Fitting a nanobody to a sigma factor region 4 domain

A surface that mixes aromatic and aliphatic side chains with charges and open loop backbone poses a double problem: a partner must cover the greasy parts while compensating any polar group it takes out of water. The target here presents such a surface. It is an RNA polymerase sigma factor 70 region 4 type 2 domain-containing protein from Lysobacter, and the sequence may represent only one domain.

Target sequence: MDADFPLPFDKRLPTPAERVWAEFLSVLDALPPTARAAFMLHDVFGATLEDVSNVLGQPPAACREQLAMARRCAHEHARRLASPTRPS

The binder is a nanobody of 118 residues, numbered sequentially along the chain rather than by an antibody convention.

Starting design: QVQLVESGGGLVQPGGSLRLSCAASGFTFGINIMNWYRQVPGQGLEWVTSIFPRGFTLYADSVKGRFTVSRDNPKSTVSLQMNSLKPEDTGVYYCMAFIFGLRITDHWGQGTQVTVSS

Modelled complex:
Amino acid sequence: MDADFPLPFDKRLPTPAERVWAEFLSVLDALPPTARAAFMLHDVFGATLEDVSNVLGQPPAACREQLAMARRCAHEHARRLASPTRPS
Amino acid sequence: QVQLVESGGGLVQPGGSLRLSCAASGFTFGINIMNWYRQVPGQGLEWVTSIFPRGFTLYADSVKGRFTVSRDNPKSTVSLQMNSLKPEDTGVYYCMAFIFGLRITDHWGQGTQVTVSS
């Protein structure tokens, strides 16, 4: 019944993709901010390690360590992605 | 317009292998997270694996060690190599893309059937 034009400005209803993405991001909340940022820039948005190093103001070796920390965290909590909730 | 087309499904015996492919078009492929889901008859969708733009991968415990996801960004394709297949792997396999725009949206293919049976 909701065929009308309700939603470009309805910020209260996340899309299914936004719900899954928010749940994944919550897995990363325990990380230090720089480790989360390194992962988001490099693994999610495709920046090079050099770009990450420049953006964060840290040497590449530190960025690799922060990426490794974030990747381990994501592996440990990947089960959250395995239980999608379907609307009924 | 976003389009995802899965292929490579079929009938295979337990212990066998299949390689699925997902051809993507209508968006900038190399900057999106790509996913495989499966639907077992009578059950909901189950997440199988994700692959990130630079090749970081995550797997469901039920497939880890048996399945390998890969992507070819120049060719806009994602592949799923499935080894040591079990009857429990039977289902319709869907490719899904997260696309980051003003909102995050999910886009799904139409699926390819995988049947693991003697």

All structures and binding effects here are computed, and would need checking at the bench. Each trial edits the running best, which is initially the starting design.

1. Judged against the running best, the R54->Y/L58->Y/D106->T variant's predicted hold on the target is far looser. Before the edits, the binder's R54 in CDR2 hydrogen-bonds to the backbone of target G46, its L58 rests against target A74, H75 and A78, and its D106 in CDR3 touches target A17. The variant has no reliable placement, and the blame cannot be divided among the edits.

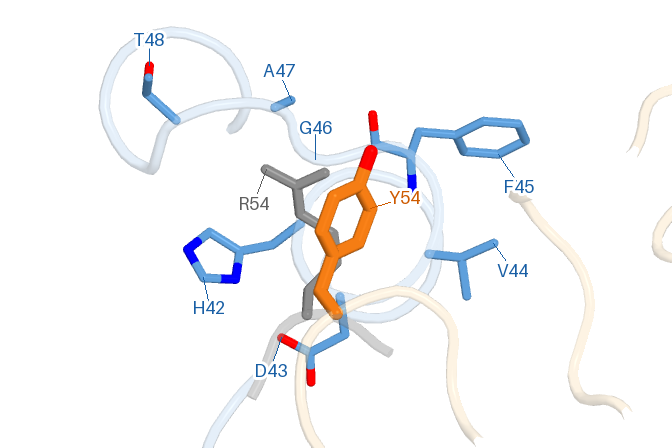
R54->Y beside target residues H42 to T48, with the old side chain gray, the new one orange and the target's residues blue. Only one of the repeated predictions is pictured each time, with dashes for its possible hydrogen bonds; some don't hold up in repeat predictions, and the text doesn't count them.

2. The F98->Y variant looks, in the model, like a much worse binder than the running best. In CDR3, F98 lies against target A17 and V20, and with tyrosine no dependable pose emerges. The added hydroxyl may be hard to satisfy in this particular arrangement.

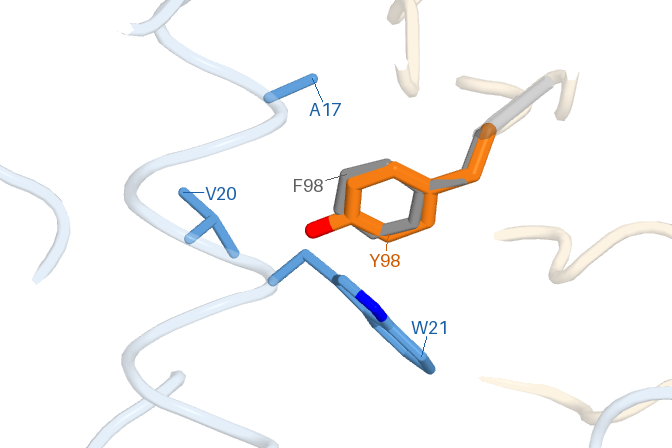
F98->Y near target A17, V20 and W21, with the variant laid onto the earlier design's pose.

3. Engineered into the running best, F52->I is predicted to loosen binding greatly. The CDR2 phenylalanine spans target F24, F39, D43 and V44, whereas the isoleucine variant cannot be placed with confidence. A shorter, branched side chain probably cannot replace the broad ring, although it is also hydrophobic.

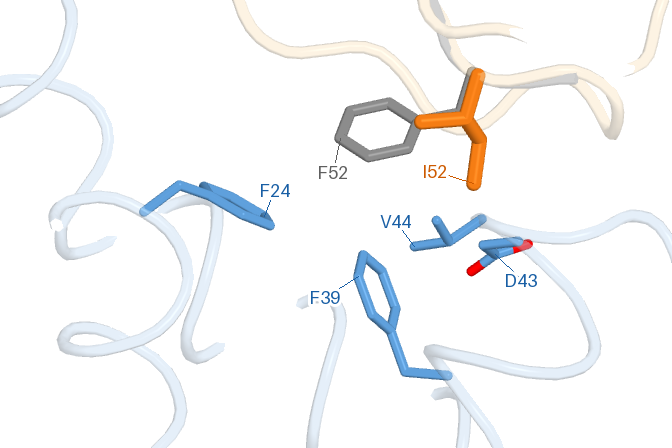
F52->I near target F24, F39, D43 and V44, with the variant laid onto the earlier design's pose.

4. Relative to the running best, P53->A/F98->Y/T105->S makes the nanobody a better predicted binder, and all three edits are carried forward. In CDR2, proline's contact with target V44 gives way to a backbone hydrogen bond between A53 and target D43, plausibly because alanine has the amide hydrogen that proline lacks. The binder's Y98 bonds to the backbone of target A17 and lies against A17 and W21. Its T105 only grazes A17, and S105 makes no lasting contact. Since F98->Y alone fares badly, its companions evidently matter, but neither is isolated.

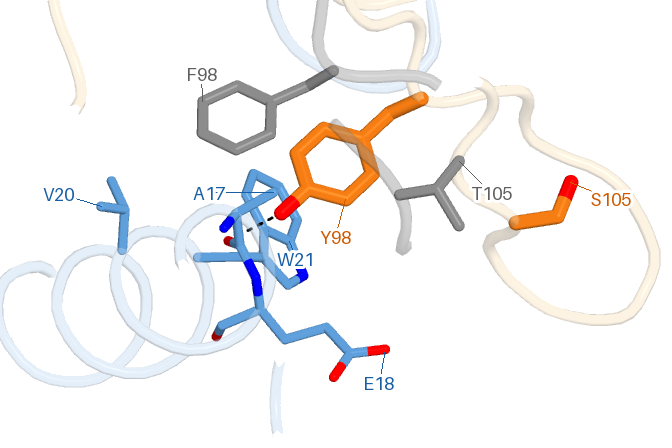
F98->Y and T105->S near target A17, E18, V20 and W21.

5. Our model estimates that F52->S/A53->L/Y98->F greatly diminishes binding. No convincing complex remains to show what becomes of the binder's backbone bond from A53 to target D43. The edits remove both the ring at 52 and the hydroxyl at 98. Trial 3 makes the lost ring a suspect, without proving the case.

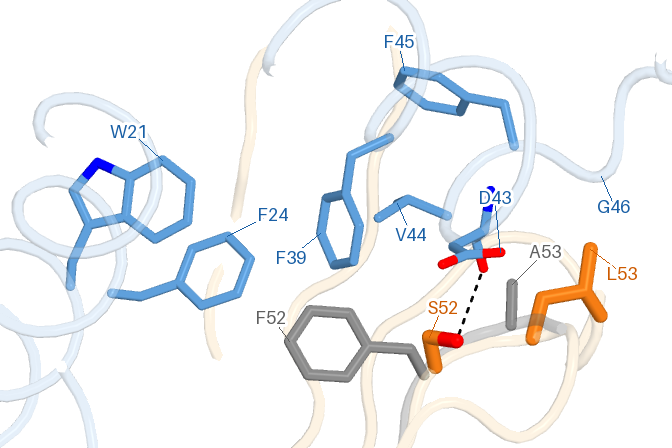
F52->S and A53->L near target W21, F24, F39 and D43 to G46.

6. By the model's reckoning, the L58->Y variant is a much weaker binder than the running best. This CDR2 leucine now nestles against target F24, A74 and H75, and tyrosine leaves the pose uncertain. A long, rigid phenol may not fit against that helical surface, which could also contribute to the result of trial 1.

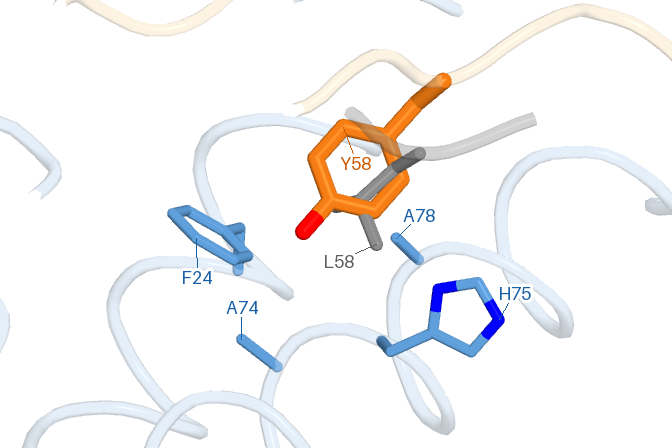
L58->Y near target F24, A74, H75 and A78.

7. Judged against the running best, the F52->M variant's computed hold on the target is looser. Methionine reaches the same target residues as phenylalanine: F24, F39, D43 and V44. Its flexible chain may follow the surface better than isoleucine does, while still offering less than a flat, rigid ring.

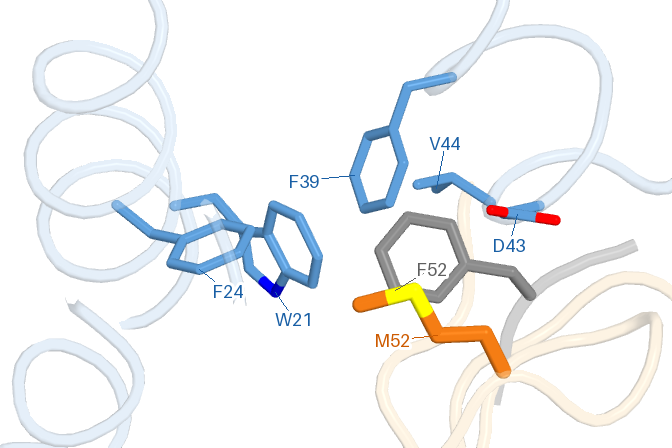
F52->M near target W21, F24, F39, D43 and V44.

8. The A53->R variant looks like a better binder than the running best in the prediction, and takes its place. Arginine keeps the backbone bond to target D43 and adds contact with G46. Nearby, the binder's N32 gains a hydrogen bond to the backbone of target V44 and its R54 meets D43, although its F52 loses touch with F24. No salt bridge appears for R53, so the gain may come from closer seating along this stretch of the target.

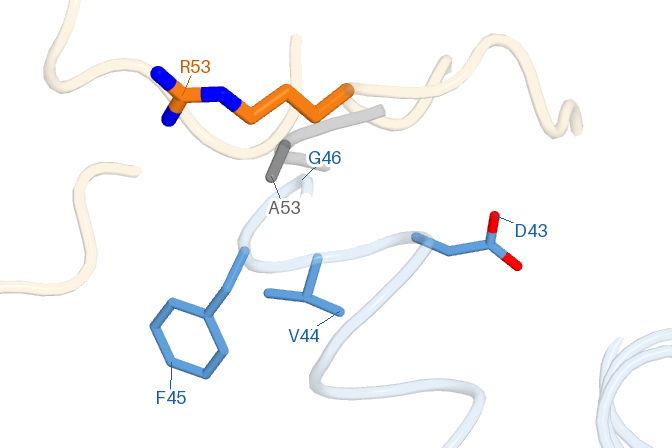
A53->R beside target D43, V44, F45 and G46.

9. Engineered into the running best, N32->I is expected to leave binding about the same, and is not kept. This CDR1 position trades its hydrogen bond to the backbone of target V44 for nonpolar contact with both V44 and F45. The binder's F100 meanwhile loses contact with target W21 and V44. The gains and losses seem to cancel.

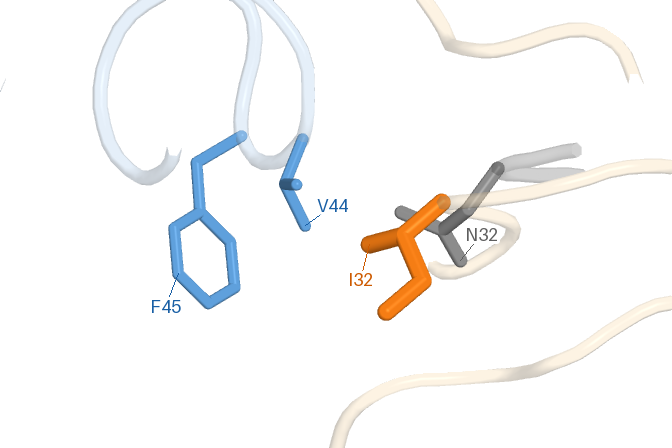
N32->I beside target V44 and F45.

10. Relative to the running best, F56->Y makes the nanobody a far poorer binder by prediction. The CDR2 ring sits among target F39, D43, R71, A74 and H75, and adding a hydroxyl leaves no trustworthy pose. Despite the polar neighbours, there may be neither room nor a well-placed partner for that oxygen.

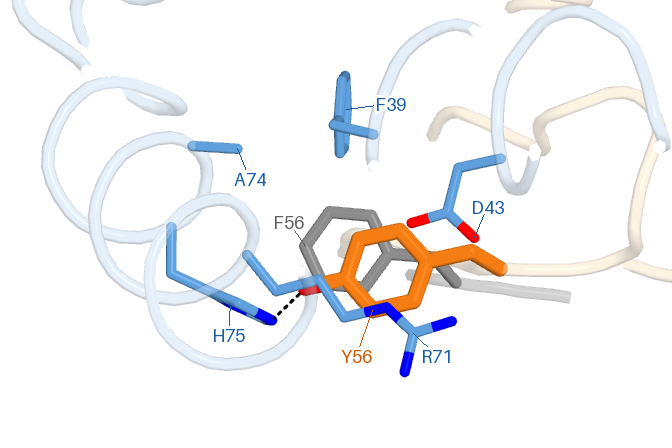
F56->Y among target F39, D43, R71, A74 and H75.

11. Our model estimates that I33->E sharply diminishes binding. In CDR1, I33 leans on the indole of target W21, and the glutamate variant finds no settled position. A carboxylate against an aromatic face would probably shed its water for little return.

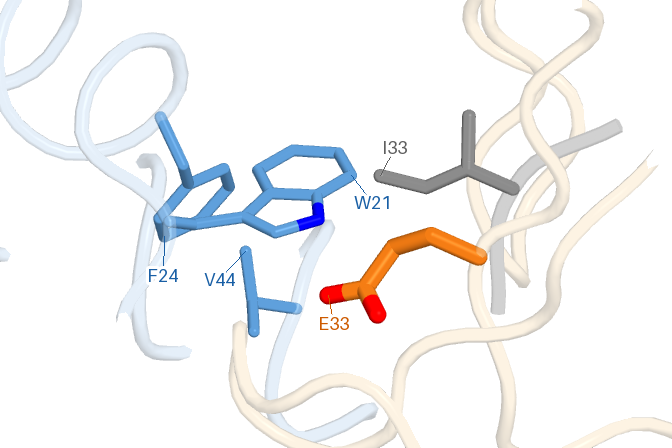
I33->E near target W21, F24 and V44.

12. By the model's reckoning, the D106->E variant is about as good a binder as the running best, which stays unchanged. The binder's aspartate touches target A17 and, at this stage, forms a salt bridge with target R86. Glutamate keeps only the A17 contact, suggesting that this bridge near the target's chain end is worth little.

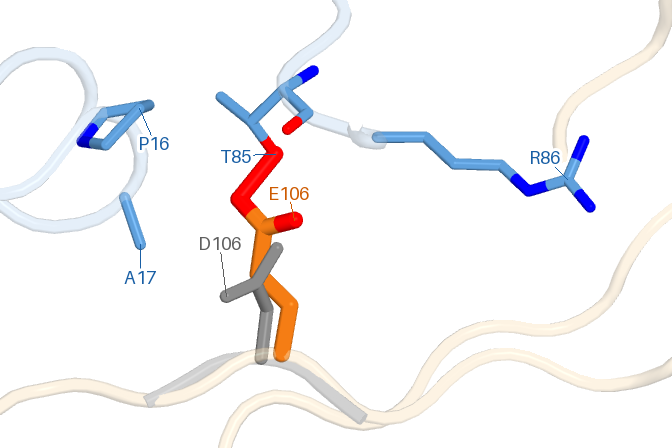
D106->E near target P16, A17, T85 and R86.

13. Judged against the running best, the I104->H variant's predicted hold on the target is far firmer, and the edit is carried forward. In CDR3, isoleucine lies against target E18 and W21 and bonds to E18 through its backbone. Histidine instead rests against target R12 and hydrogen-bonds to it. Target W21 gains a hydrogen bond from the binder's framework Y37 and contact with S50, while losing F100. The binder's N32 also reaches target F45, and its Y98 leaves A17. The benefit probably comes from both the polar attachment to the R12 loop and the rearrangement around W21.

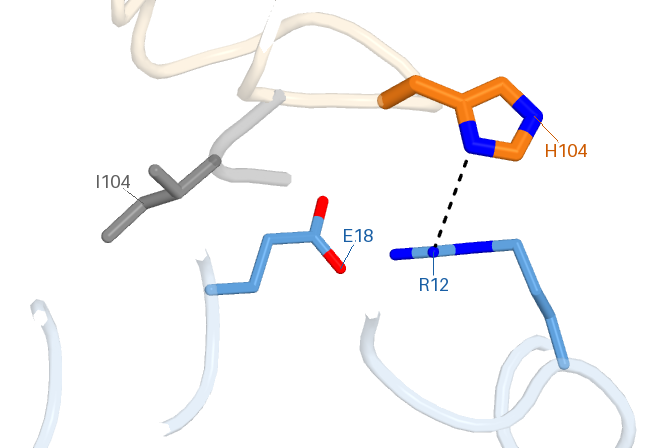
I104->H near target R12 and E18, with the old binder laid onto the new pose.

14. The I33->Y variant looks, by computation, like a much worse binder than the running best. Tyrosine still touches target W21, but the pose shifts. The binder's Y37 and S50 lose W21 and its F100 loses target L25, while its L45 and M96 meet target P16 and A17. The larger ring apparently dislodges the arrangement that compact isoleucine allows.

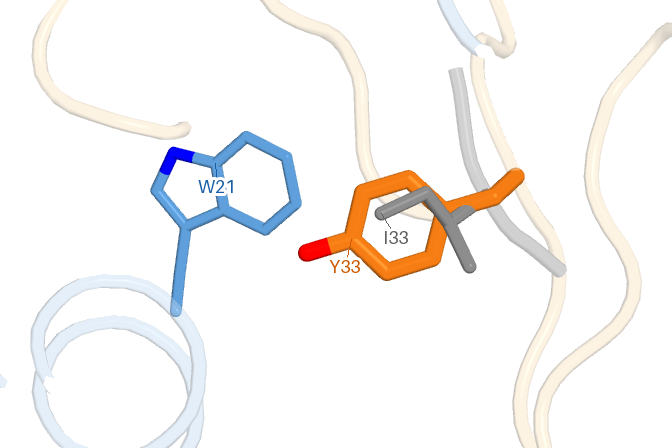
I33->Y beside target W21.

15. Engineered into the running best, D106->N is predicted to loosen binding greatly. The binder's aspartate now hydrogen-bonds to target T15 and touches T15 and A17, though it sits near the like charge of E18. Asparagine removes that repulsion but contacts only E18. The binder's R103 and H104 lose their respective bond and contact with target R12, and S105 loses its backbone bond to E18. New contacts from binder N35 to target W21 and from Y37 to A17 do not compensate. The carboxylate may help hold CDR3 in register.

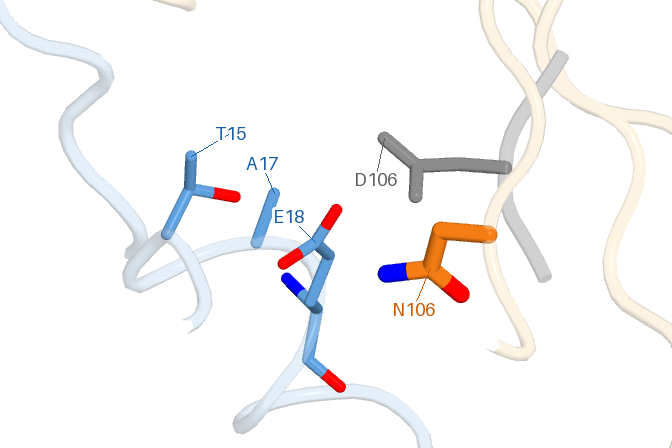
D106->N near target T15, A17 and E18.

16. Relative to the running best, N35->Y makes the nanobody a far poorer predicted binder. This CDR1 asparagine only brushes target W21, and with tyrosine the complex cannot be modelled reliably. The light contact does not explain so large a loss, though crowding by the ring is a possibility.

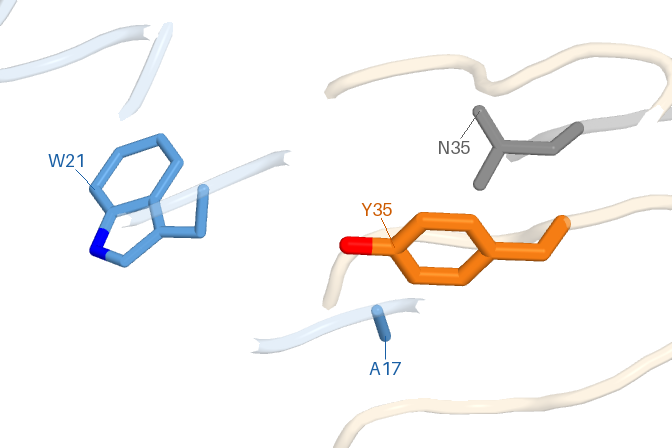
N35->Y near target A17 and W21.

17. Our model estimates that F52->M/F56->W/Y98->M greatly diminishes binding. The binder's F52 and F56 together cover target F39 and D43, while its Y98 lies against target E18 and W21. Replacing all three leaves no credible pose. Methionine at 52 is already unfavorable in trial 7, but the other edits' shares are unknown.

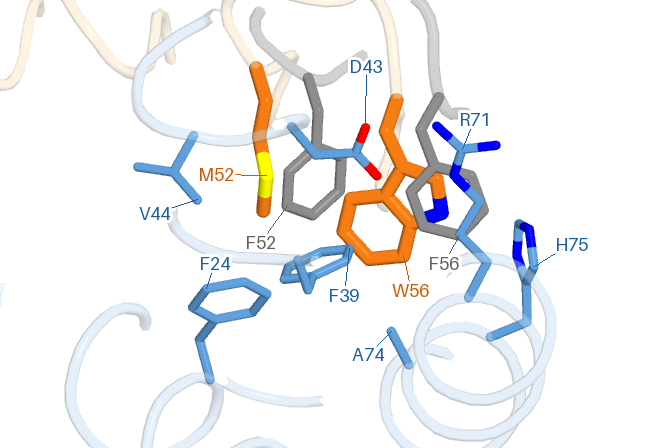
F56->W and F52->M near target F24, F39, D43, V44, R71, A74 and H75.

18. By the model's reckoning, the Y98->F variant binds about as well as the running best, and tyrosine is retained. Either ring lies against target E18 and W21. The binder's Y98 no longer bonds to target A17, so its hydroxyl seems dispensable here. Together with trials 2 and 4, this suggests that the group's value depends on its surroundings.

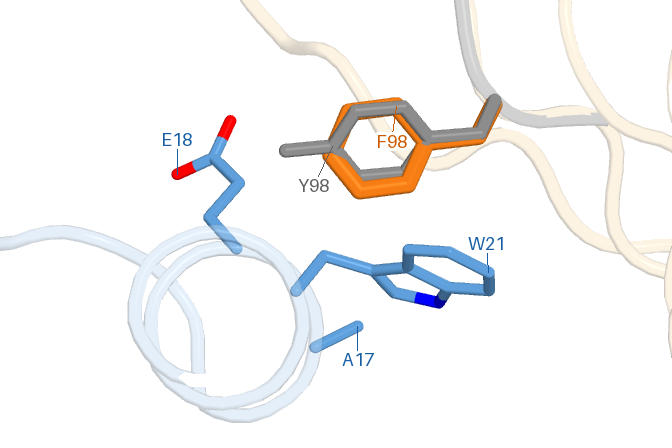
Y98->F near target A17, E18 and W21.

19. Judged against the running best, the R54->M variant's modelled hold on the target is looser. The binder's arginine runs along target H42, D43, G46 and T48, hydrogen-bonding to the backbone of G46 and A47. Methionine keeps only the H42 and G46 contacts, probably because it cannot offer the guanidinium's hydrogen bonds. CDR3 also loses links to target R12 and E18.

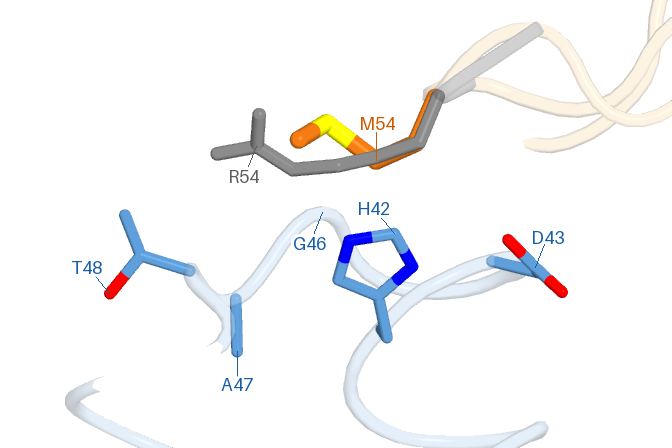
R54->M near target H42, D43, G46, A47 and T48.

The best design overall is that of trial 13. It differs from the start by P53->R/F98->Y/I104->H/T105->S, has a confidently modelled interface, and is predicted to bind far better.

Final design: QVQLVESGGGLVQPGGSLRLSCAASGFTFGINIMNWYRQVPGQGLEWVTSIFRRGFTLYADSVKGRFTVSRDNPKSTVSLQMNSLKPEDTGVYYCMAYIFGLRHSDHWGQGTQVTVSS

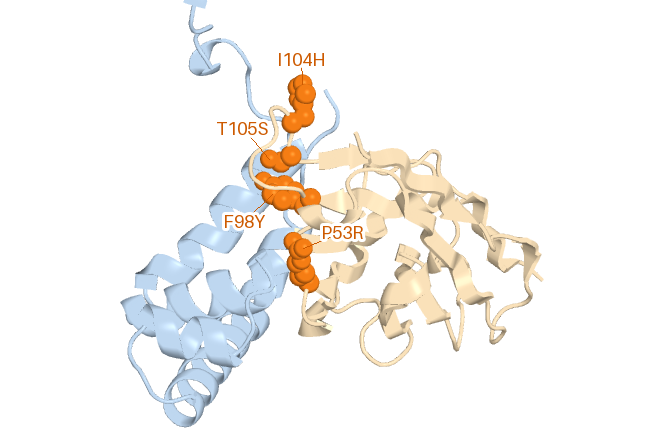
The whole final complex, with the target pale blue, the binder pale orange and the side chains that differ from the start as orange spheres.

For this target, the predictions favor closely fitted nonpolar side chains on the helices and hydrogen bonds to the loops. On the binder, that means phenylalanine at 52 and 56 over target F39 and D43, leucine at 58, compact isoleucine at 33 against target W21, and either aromatic residue tested at 98 in the final setting. The binder's Y37 bonds to W21, its F100 covers target L25, V44 and F45, its W47 covers A78, L81 and A82, and its D61 pairs with R79, though no trial edits these positions.

Toward the loops, the predictions favor arginine at binder position 53, which bonds to target D43 through its backbone, and at 54, which bonds to the backbone of G46 and A47. They also favor histidine at 104 for target R12 and aspartate at 106 for T15. Position 32 accepts asparagine or isoleucine. They disfavor tyrosine at 33, 35, 56 and 58, an acid at 33, losing the ring at 52, and neutralizing D106 with asparagine, even though its charge lies close to the target's E18.